A phenylalanine lies among the polar and charged side chains of a largely helical patch on the target, an antibiotic biosynthesis monooxygenase from Novosphingobium. The binder facing it is a 126-residue nanobody. All structures here are computed rather than measured, as is every verdict on whether a mutation helps binding, harms it or leaves it alone.

Target: MILVIGTFRIPPENLALALPLAERVVHATRAEDGCIAYSYAQDLLDPGLIHVSEKWRDRAALDAHFKTAHMQAWITERASLALHDRAIRVFESDEGVAV

Starting nanobody: QVQLQESGGGLVQAGGSLRLSCAASGGTSSIYIMAWFRQAPGKAREFAAGINVEDGITDYEDSVKGRFTISRDNAKNTMYLQMNSLKPEDTAVYYCAAIVPIRDESGGPVDFDEYWGKGTQVTVSS

Co-folded model of the target and the binder:
């Protein structure tokens, strides 16, 4: 199983422009084969900080995700929104223990 | 290190045509997508057209579909935007962008960076 965890920043003045783009990519990504979880979340205390949480069945599913039309649209259309300070890591993991 | 230079902007009457060029240099083998954005006075910079460098698949913002055509000459590392049936609302500064993957140790993409040209003015008079 693959986990993708981290953050990126967006200038707060660009959040309104980012929301419809982010909604489209998140919605379409959640429908992909091998996508177990996919979420962007705004930090409660830092409005320009976005948390990324993704879970993929395997590396092949993650690699296929980057070739999708919705992912290519996201990376292109977001280019004017000044996303910066990306701190995202990829992990191999088991499923963990429910608590 | 990717550097982009736009050309071909100018003044044109409504219904006319222009062809924009964007020449890429420096690290061009890493470019994944090239795109055109535009910024009208008092508005945010917005996506207009994009092309995937490897497979040539194109994408367009709805208001330019059927009027604008994006293309690329791989040998010259140059992207073009053919703009036909121009309208006054197409008046903007047009920016070239290059999208470059950020890769992990396995060589797989994990995110993307962008590089920008300085822009070229397109003015469409009524």
């Amino acid at each position: 199983m693959i986990l993708v965890i981290g953050t990126f920043r967006i200038p707060p003045e660009n959040l309104a422009l980012a929301l419809p783009l982010a909604e489209r990519v998140v919605h379409a990504t959640r429908a992909e084969d091998g996508c177990i979880a996919y979420s962007y979340a705004q930090d409660l205390l830092d409005p320009g900080l976005i948390h990324v949480s993704e879970k993929w069945r395997d590396r092949a599913a993650l690699d296929a995700h980057f070739k999708t039309a919705h992912m290519q649209a996201w990376i292109t259309e977001r280019a004017s929104l000044a996303l910066h300070d990306r701190a995202i890591r990829v992990f191999e993991s088991d499923e963990g223990v429910a608590v | 290190q990717v550097q982009l230079q736009e050309s071909g902007g100018g003044l044109v009457q409504a219904g006319g045509s222009l062809r924009l060029s964007c020449a890429a240099s420096g690290g061009t083998s890493s470019i994944y997508i090239m795109a055109w954005f535009r910024q009208a006075p008092g508005k945010a910079r917005e996506f207009a057209a994009g092309i995937n460098v490897e497979d040539g698949i194109t994408d367009y913002e709805d208001s330019v579909k059927g009027r604008f055509t994006i293309s690329r000459d791989n040998a010259k590392n140059t992207m073009y935007l053919q703009m036909n049936s121009l309208k006054p609302e197409d008046t903007a500064v047009y920016y070239c962008a290059a999208i470059v993957p950020i890769r992990d140790e396995s060589g797989g993409p994990v995110d993307f960076d962008e590089y920008w040209g300085k822009g070229t003015q397109v003015t469409v008079s009524s």

Numbering runs sequentially along each chain, without an antibody scheme. The target's phenylalanine is F66, which the binder's CDR1 and CDR3 loops both touch. CDR2 meets target Q72, while the framework covers target T76, E77, A79 and S80. Mutations are always in the binder, and each design is compared with the parent, the best design so far.

## Design 1

Q: What does D111P/D113S do in CDR3?

A: It is predicted to destabilize the complex greatly. Both aspartates form salt bridges with target R86, and D111 also pairs with R78. Without them, no reliable binding arrangement emerges. Lost charge pairing is a plausible cause, though proline may also distort the loop.

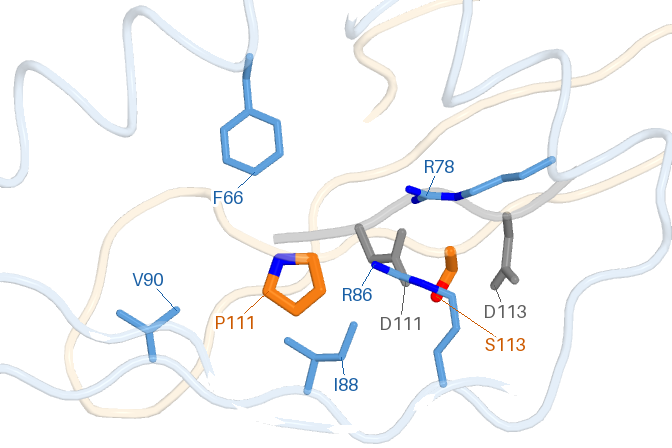
D111P/D113S near target R78 and R86, with old side chains gray, new ones orange and target residues blue. Only one of the repeated predictions is pictured each time, with dashes for its possible hydrogen bonds; the text counts only contacts that most of the models share.

## Design 2

Q: How does F112Y, in CDR3, fare?

A: It is predicted to be neutral, and the parent stays. Either ring rests against target F66 and I75, so the hydroxyl appears to be tolerated. The residue's backbone hydrogen bond moves from target R78 to R86, and binder S106 gains a bond to target R59.

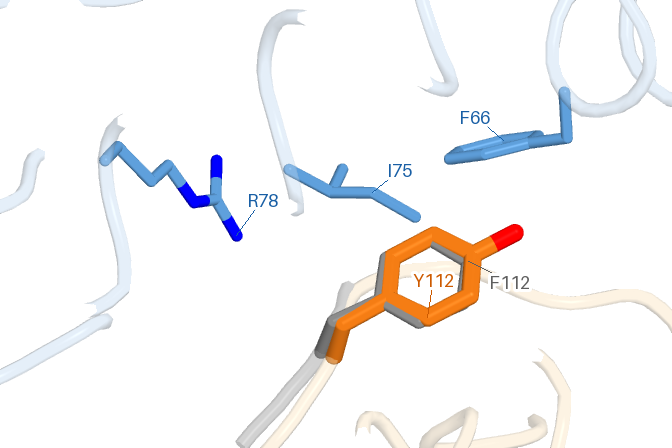
F112Y with target F66, I75 and R78.

## Design 3

Q: What follows from Y32N/F112E, in CDR1 and CDR3?

A: Computed binding goes down sharply. In the parent, Y32 hydrogen-bonds to target Q72 and the F66 backbone, and both rings touch target I75. The model cannot place the variant with confidence. Polar replacements probably cover this hydrophobic surface poorly, but their effects cannot be separated.

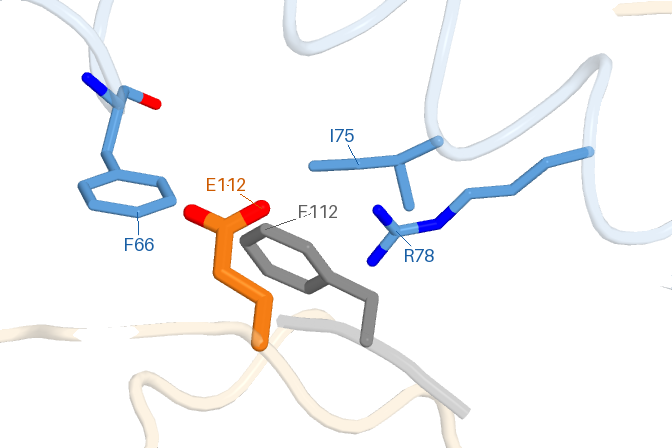
F112E with target F66, I75 and R78.

## Design 4

Q: And I57N/G108Y, in CDR2 and CDR3?

A: The predicted effect is positive, and this becomes the parent. Glycine only grazes target R59, whereas tyrosine lies against R59 and D63. Position 57 makes no lasting contact either way, so the added ring is the likelier explanation, though it is not tested alone.

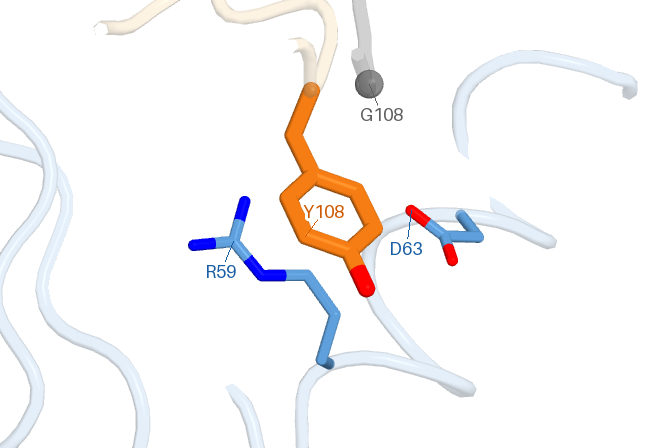
G108Y with target R59 and D63.

## Design 5

Q: What happens with N52T/Y108W, in CDR2 and CDR3?

A: Computed binding holds steady, so the parent is kept. Tryptophan covers target R59 and D63 as tyrosine does, suggesting that either ring fits. Threonine loses asparagine's hydrogen bond to target Q72, while binder Y32 picks one up.

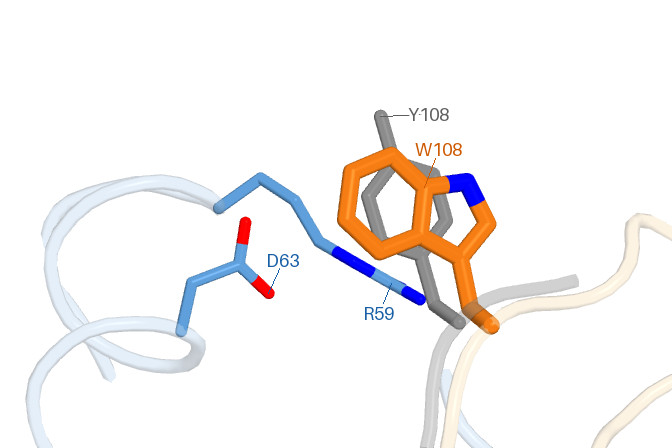
Y108W with target R59 and D63.

## Design 6

Q: How does I33M/F112E, in CDR1 and CDR3, compare?

A: This design is far less likely to bind, by the model, and has no dependable placement. The parent's I33 touches target Q72 and I75, and its F112 touches F66 and I75. As in design 3, a charge beside hydrophobic residues is the suspect, but F112E again has a companion mutation.

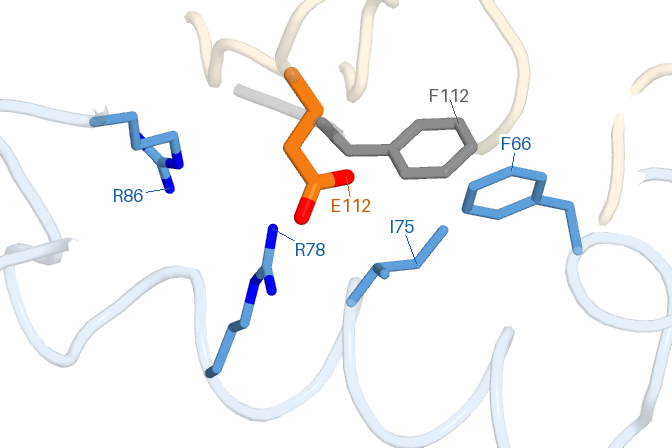
F112E laid onto the parent's pose, with target F66, I75, R78 and R86.

## Design 7

Q: What is the effect of F112P/D113L in CDR3?

A: The pair is predicted to be deleterious. Proline keeps contact with target I75 but loses F66 and the backbone bonds to R78 and R86. Leucine cannot replace aspartate's salt bridge to R86. The nanobody docks differently, perhaps because of these combined losses.

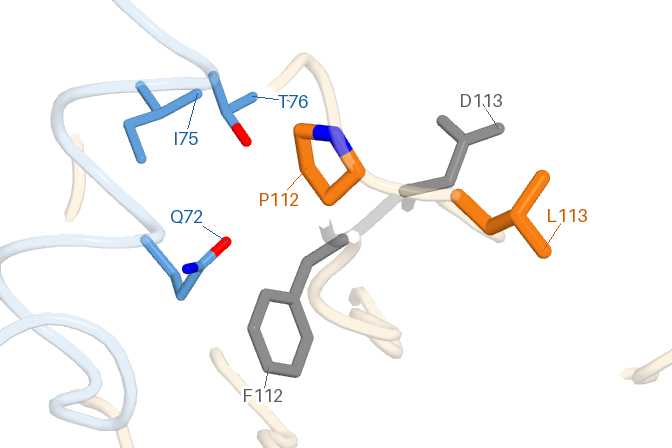
F112P/D113L with target Q72, I75 and T76, the old binder laid onto the new pose.

## Design 8

Q: What does Y32F do in CDR1?

A: The predicted effect is neutral, and the parent stands. Phenylalanine still touches target Q72 but gives up I75 and the hydrogen bond to the F66 backbone. Other contacts shift, with binder Y108 reaching target L62. The hydroxyl seems dispensable in this parent.

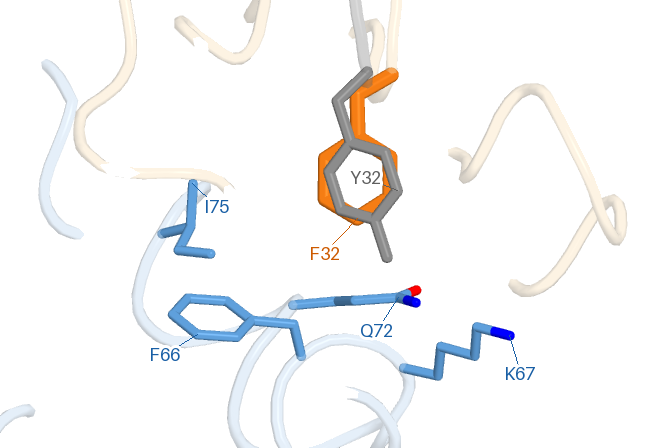
Y32F with target F66, K67, Q72 and I75.

## Design 9

Q: How does S106R/V110Q, in CDR3, fare?

A: Computed binding goes up greatly, making this the new parent. S106 has no stable contact, but R106 bonds through its backbone to target R59 and also hydrogen-bonds to the V90 backbone. Position 110 trades contact with V90 for a backbone bond to target R86.

Binder N57 now bonds to target Q72, while D111 loses its R78 salt bridge and F112 its backbone bonds. The loop seems to settle into a better arrangement, for which neither mutation can take sole credit.

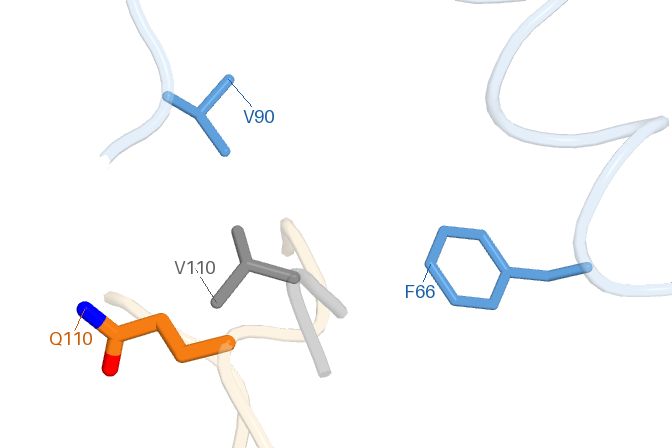
V110Q with target F66 and V90.

## Design 10

Q: What follows from Y32I in CDR1?

A: The predicted effect is strongly negative. Tyrosine touches target I75 and bonds to the F66 backbone, whereas isoleucine makes no persistent contact. Binder N57 also loses its bond to target Q72. Since phenylalanine is tolerated in an earlier parent, the ring's shape and reach probably matter more than hydrophobicity alone.

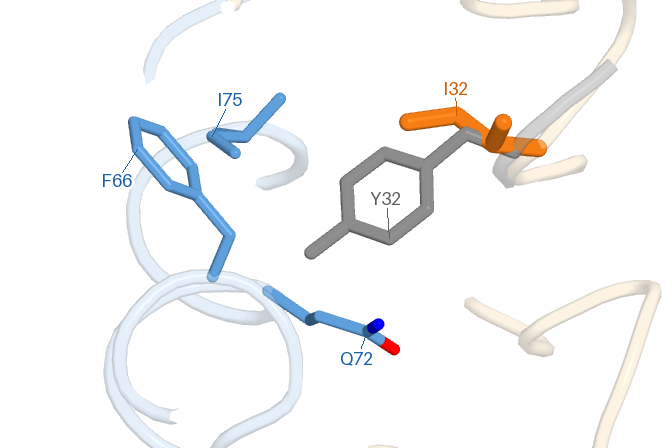
Y32I with target F66, Q72 and I75.

## Design 11

Q: And Y108R, in CDR3?

A: It is predicted to destabilize the complex severely. In this parent, tyrosine nestles among target R59, L62, V90 and E92, and hydrogen-bonds to E92. Arginine retains only R59, placing like charges together, and binder R106 loses its bonds. Repulsion and the missing ring probably both contribute.

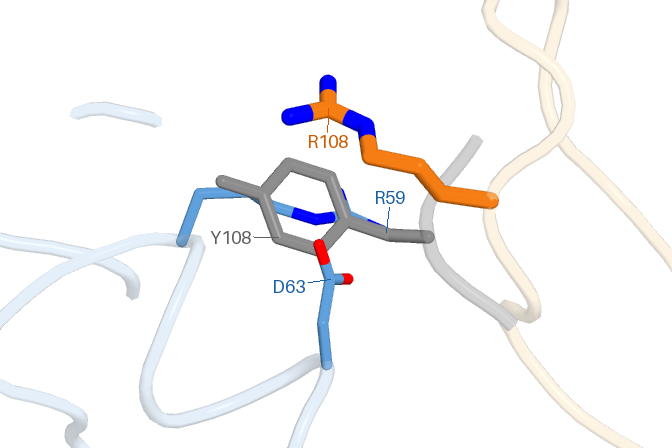
Y108R with target R59 and D63, the old binder laid onto the new pose.

## Design 12

Q: What happens with Q110V/E114D in CDR3?

A: Computed binding falls steeply. Valine returns to target V90 and the backbone bond to R86 disappears, while position 114 touches target A79 either way. Earlier salt bridges to target R59 and R78 return, but binder R106 loses its backbone bond to R59. This hints that Q110 supports the newer loop arrangement, although E114D may share the blame.

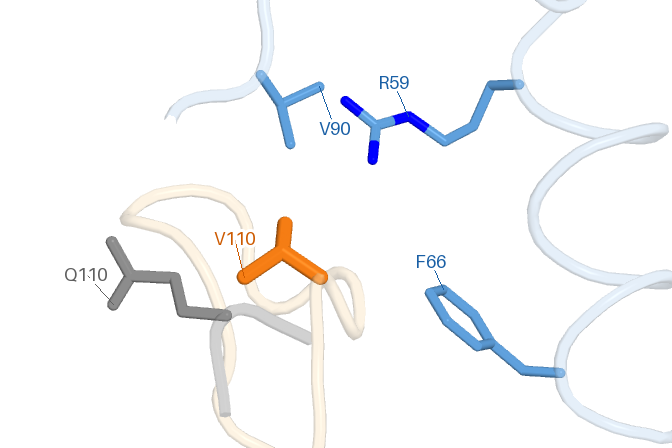
Q110V with target R59, F66 and V90.

## Design 13

Q: How does N52L, in CDR2, compare?

A: The design is about as likely to bind, by the model, and is not carried forward. Leucine keeps the contact with target Q72 and adds K67, which also pairs with binder E54. Binder N57 loses its bond to Q72, so gains and losses may cancel.

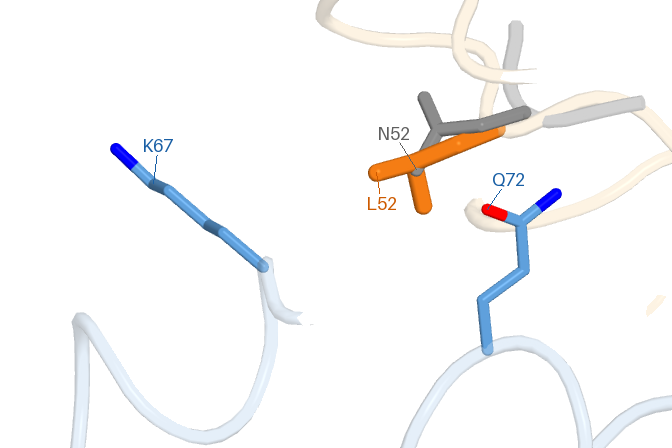
N52L with target K67 and Q72.

## Design 14

Q: What does Y108G/E114Y do in CDR3?

A: The predicted effect is negative. Glycine gives up target L62, V90 and E92 and merely brushes R59, and binder R106 loses its bonds. Y114 keeps the contact with target A79 and adds hydrogen bonds to R78 and the I75 backbone, apparently too little to make up for the missing ring.

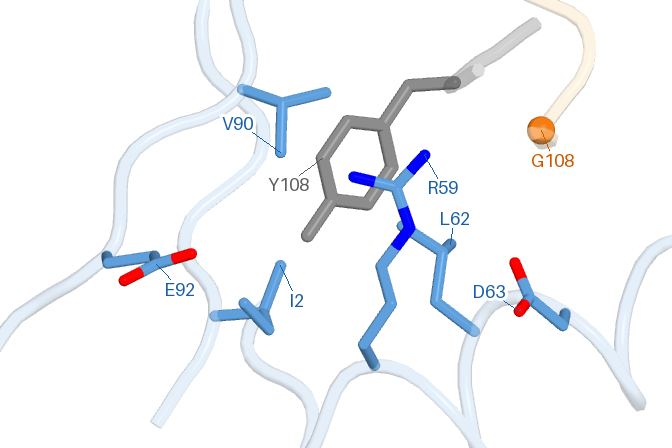
Y108G with target I2, R59, L62, D63, V90 and E92.

## Design 15

Q: What is the effect of N57R/I99V, in CDR2 and CDR3?

A: The pair is predicted to be strongly deleterious. Arginine keeps the bond to target Q72 and adds contacts with A69 and the K67 backbone. The shorter valine loses target T76 and scarcely reaches I75. Looser hydrophobic packing could outweigh the additions, but the contacts do not settle which mutation is responsible.

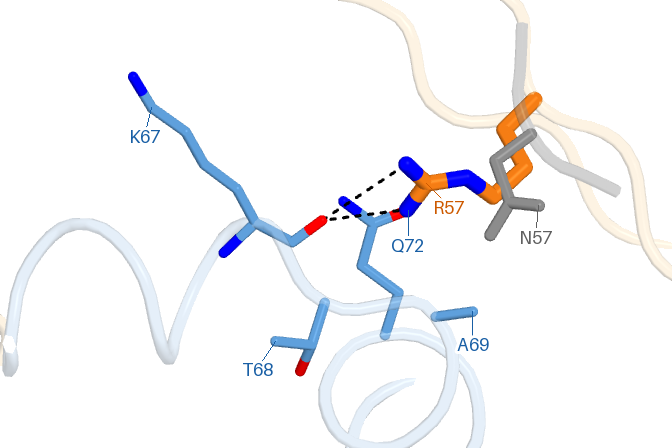
N57R with target K67, T68, A69 and Q72.

## Design 16

Q: How does N52S, in CDR2, fare?

A: It is predicted to be beneficial and becomes the parent. Serine hydrogen-bonds to target Q72, which the parent's asparagine only touches. Binder D55 now bonds to Q72 and contacts target K67, and N57 bonds to the K67 backbone. Serine's small size may let the loop close in, which could explain why the bulkier leucine and, in an earlier paired design, threonine bring no gain.

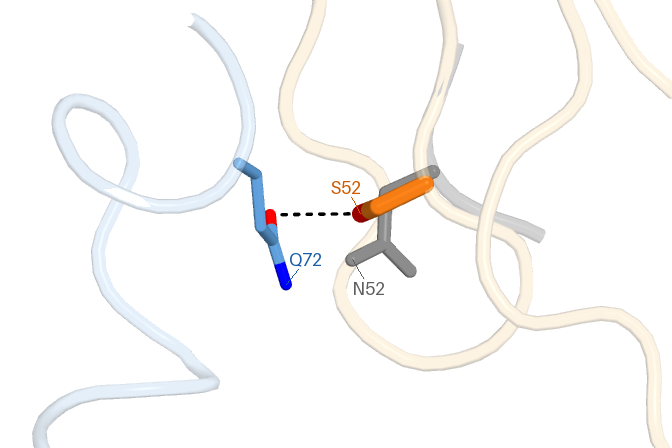
N52S with target Q72.

## Design 17

Q: What follows from I33W/Y108Q, in CDR1 and CDR3?

A: The design is much less likely to bind, by the model. Tryptophan adds target A69 and A73 and hydrogen-bonds to T76 and the Q72 backbone, but loses I75. Glutamine retains only target R59 from tyrosine's pocket. The nanobody shifts, and binder Y32 loses its hold on target F66 and I75. Either the bulk at 33 or the lost ring at 108 could be responsible.

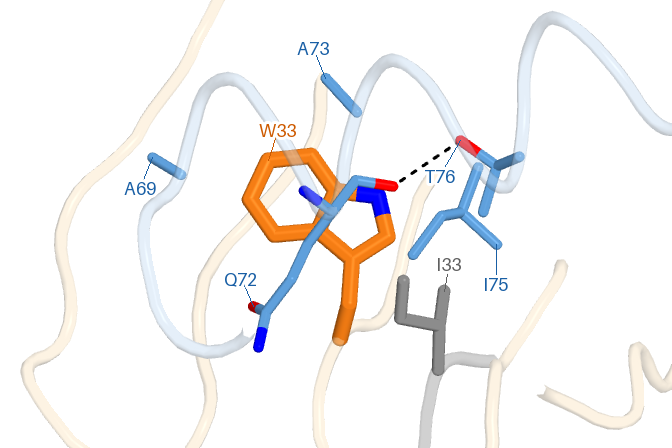
I33W with target A69, Q72, A73, I75 and T76.

## Design 18

Q: And Y108I, in CDR3?

A: Computed binding drops heavily, and no trustworthy complex emerges. Isoleucine is hydrophobic, but it probably cannot span target R59, L62, V90 and E92 as a flat ring does, and it has no hydroxyl to offer E92.

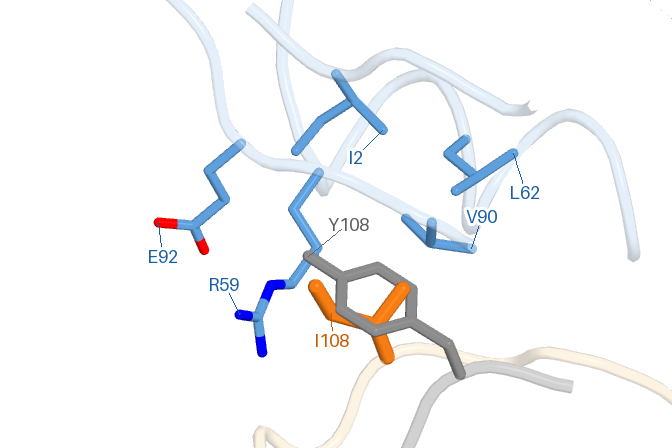
Y108I with target I2, R59, L62, V90 and E92.

## What the target wants

Design 16 is the best overall, carrying N52S/I57N/S106R/G108Y/V110Q. Its interface is modelled with confidence, and its predicted binding is far better than that of the starting nanobody.

Final nanobody: QVQLQESGGGLVQAGGSLRLSCAASGGTSSIYIMAWFRQAPGKAREFAAGISVEDGNTDYEDSVKGRFTISRDNAKNTMYLQMNSLKPEDTAVYYCAAIVPIRDERGYPQDFDEYWGKGTQVTVSS

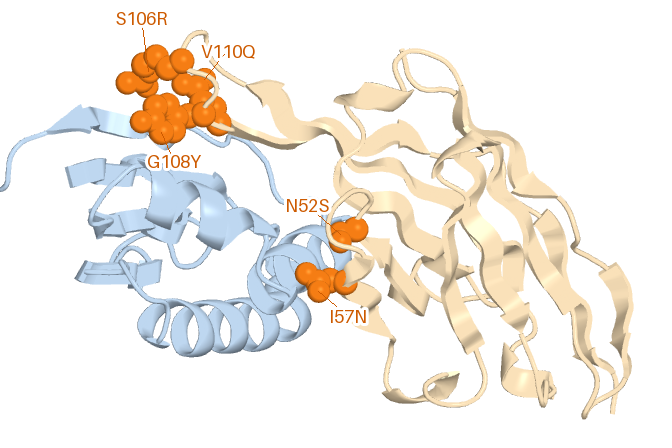
The whole final complex, with the target pale blue, the binder pale orange and side chains that differ from the start as orange spheres.

The predictions favor aromatic rings at binder positions 32 and 112, around target F66 and I75, with phenylalanine or tyrosine acceptable at each. They also favor a ring at 108, where tyrosine fits among target R59, L62, V90 and E92. Tryptophan is tolerated there in an earlier parent.

Around these rings, the model prefers R106 and Q110 together, bonding to target R59, V90 and R86, with D111 retained opposite R86. In CDR2, it favors a small serine at 52, which joins D55 and N57 in bonding to target Q72. Isoleucines at 33 and 99 stay against target I75, while the unmutated framework covers T76, E77, A79 and S80.

The predictions argue against isoleucine at 32 or 108 and against a positive charge at 108 beside target R59. With less certainty, because the mutations come in pairs, they also disfavor glutamate or proline at 112, removing both CDR3 aspartates at 111 and 113, and gaining peripheral contacts at the expense of packing against target I75.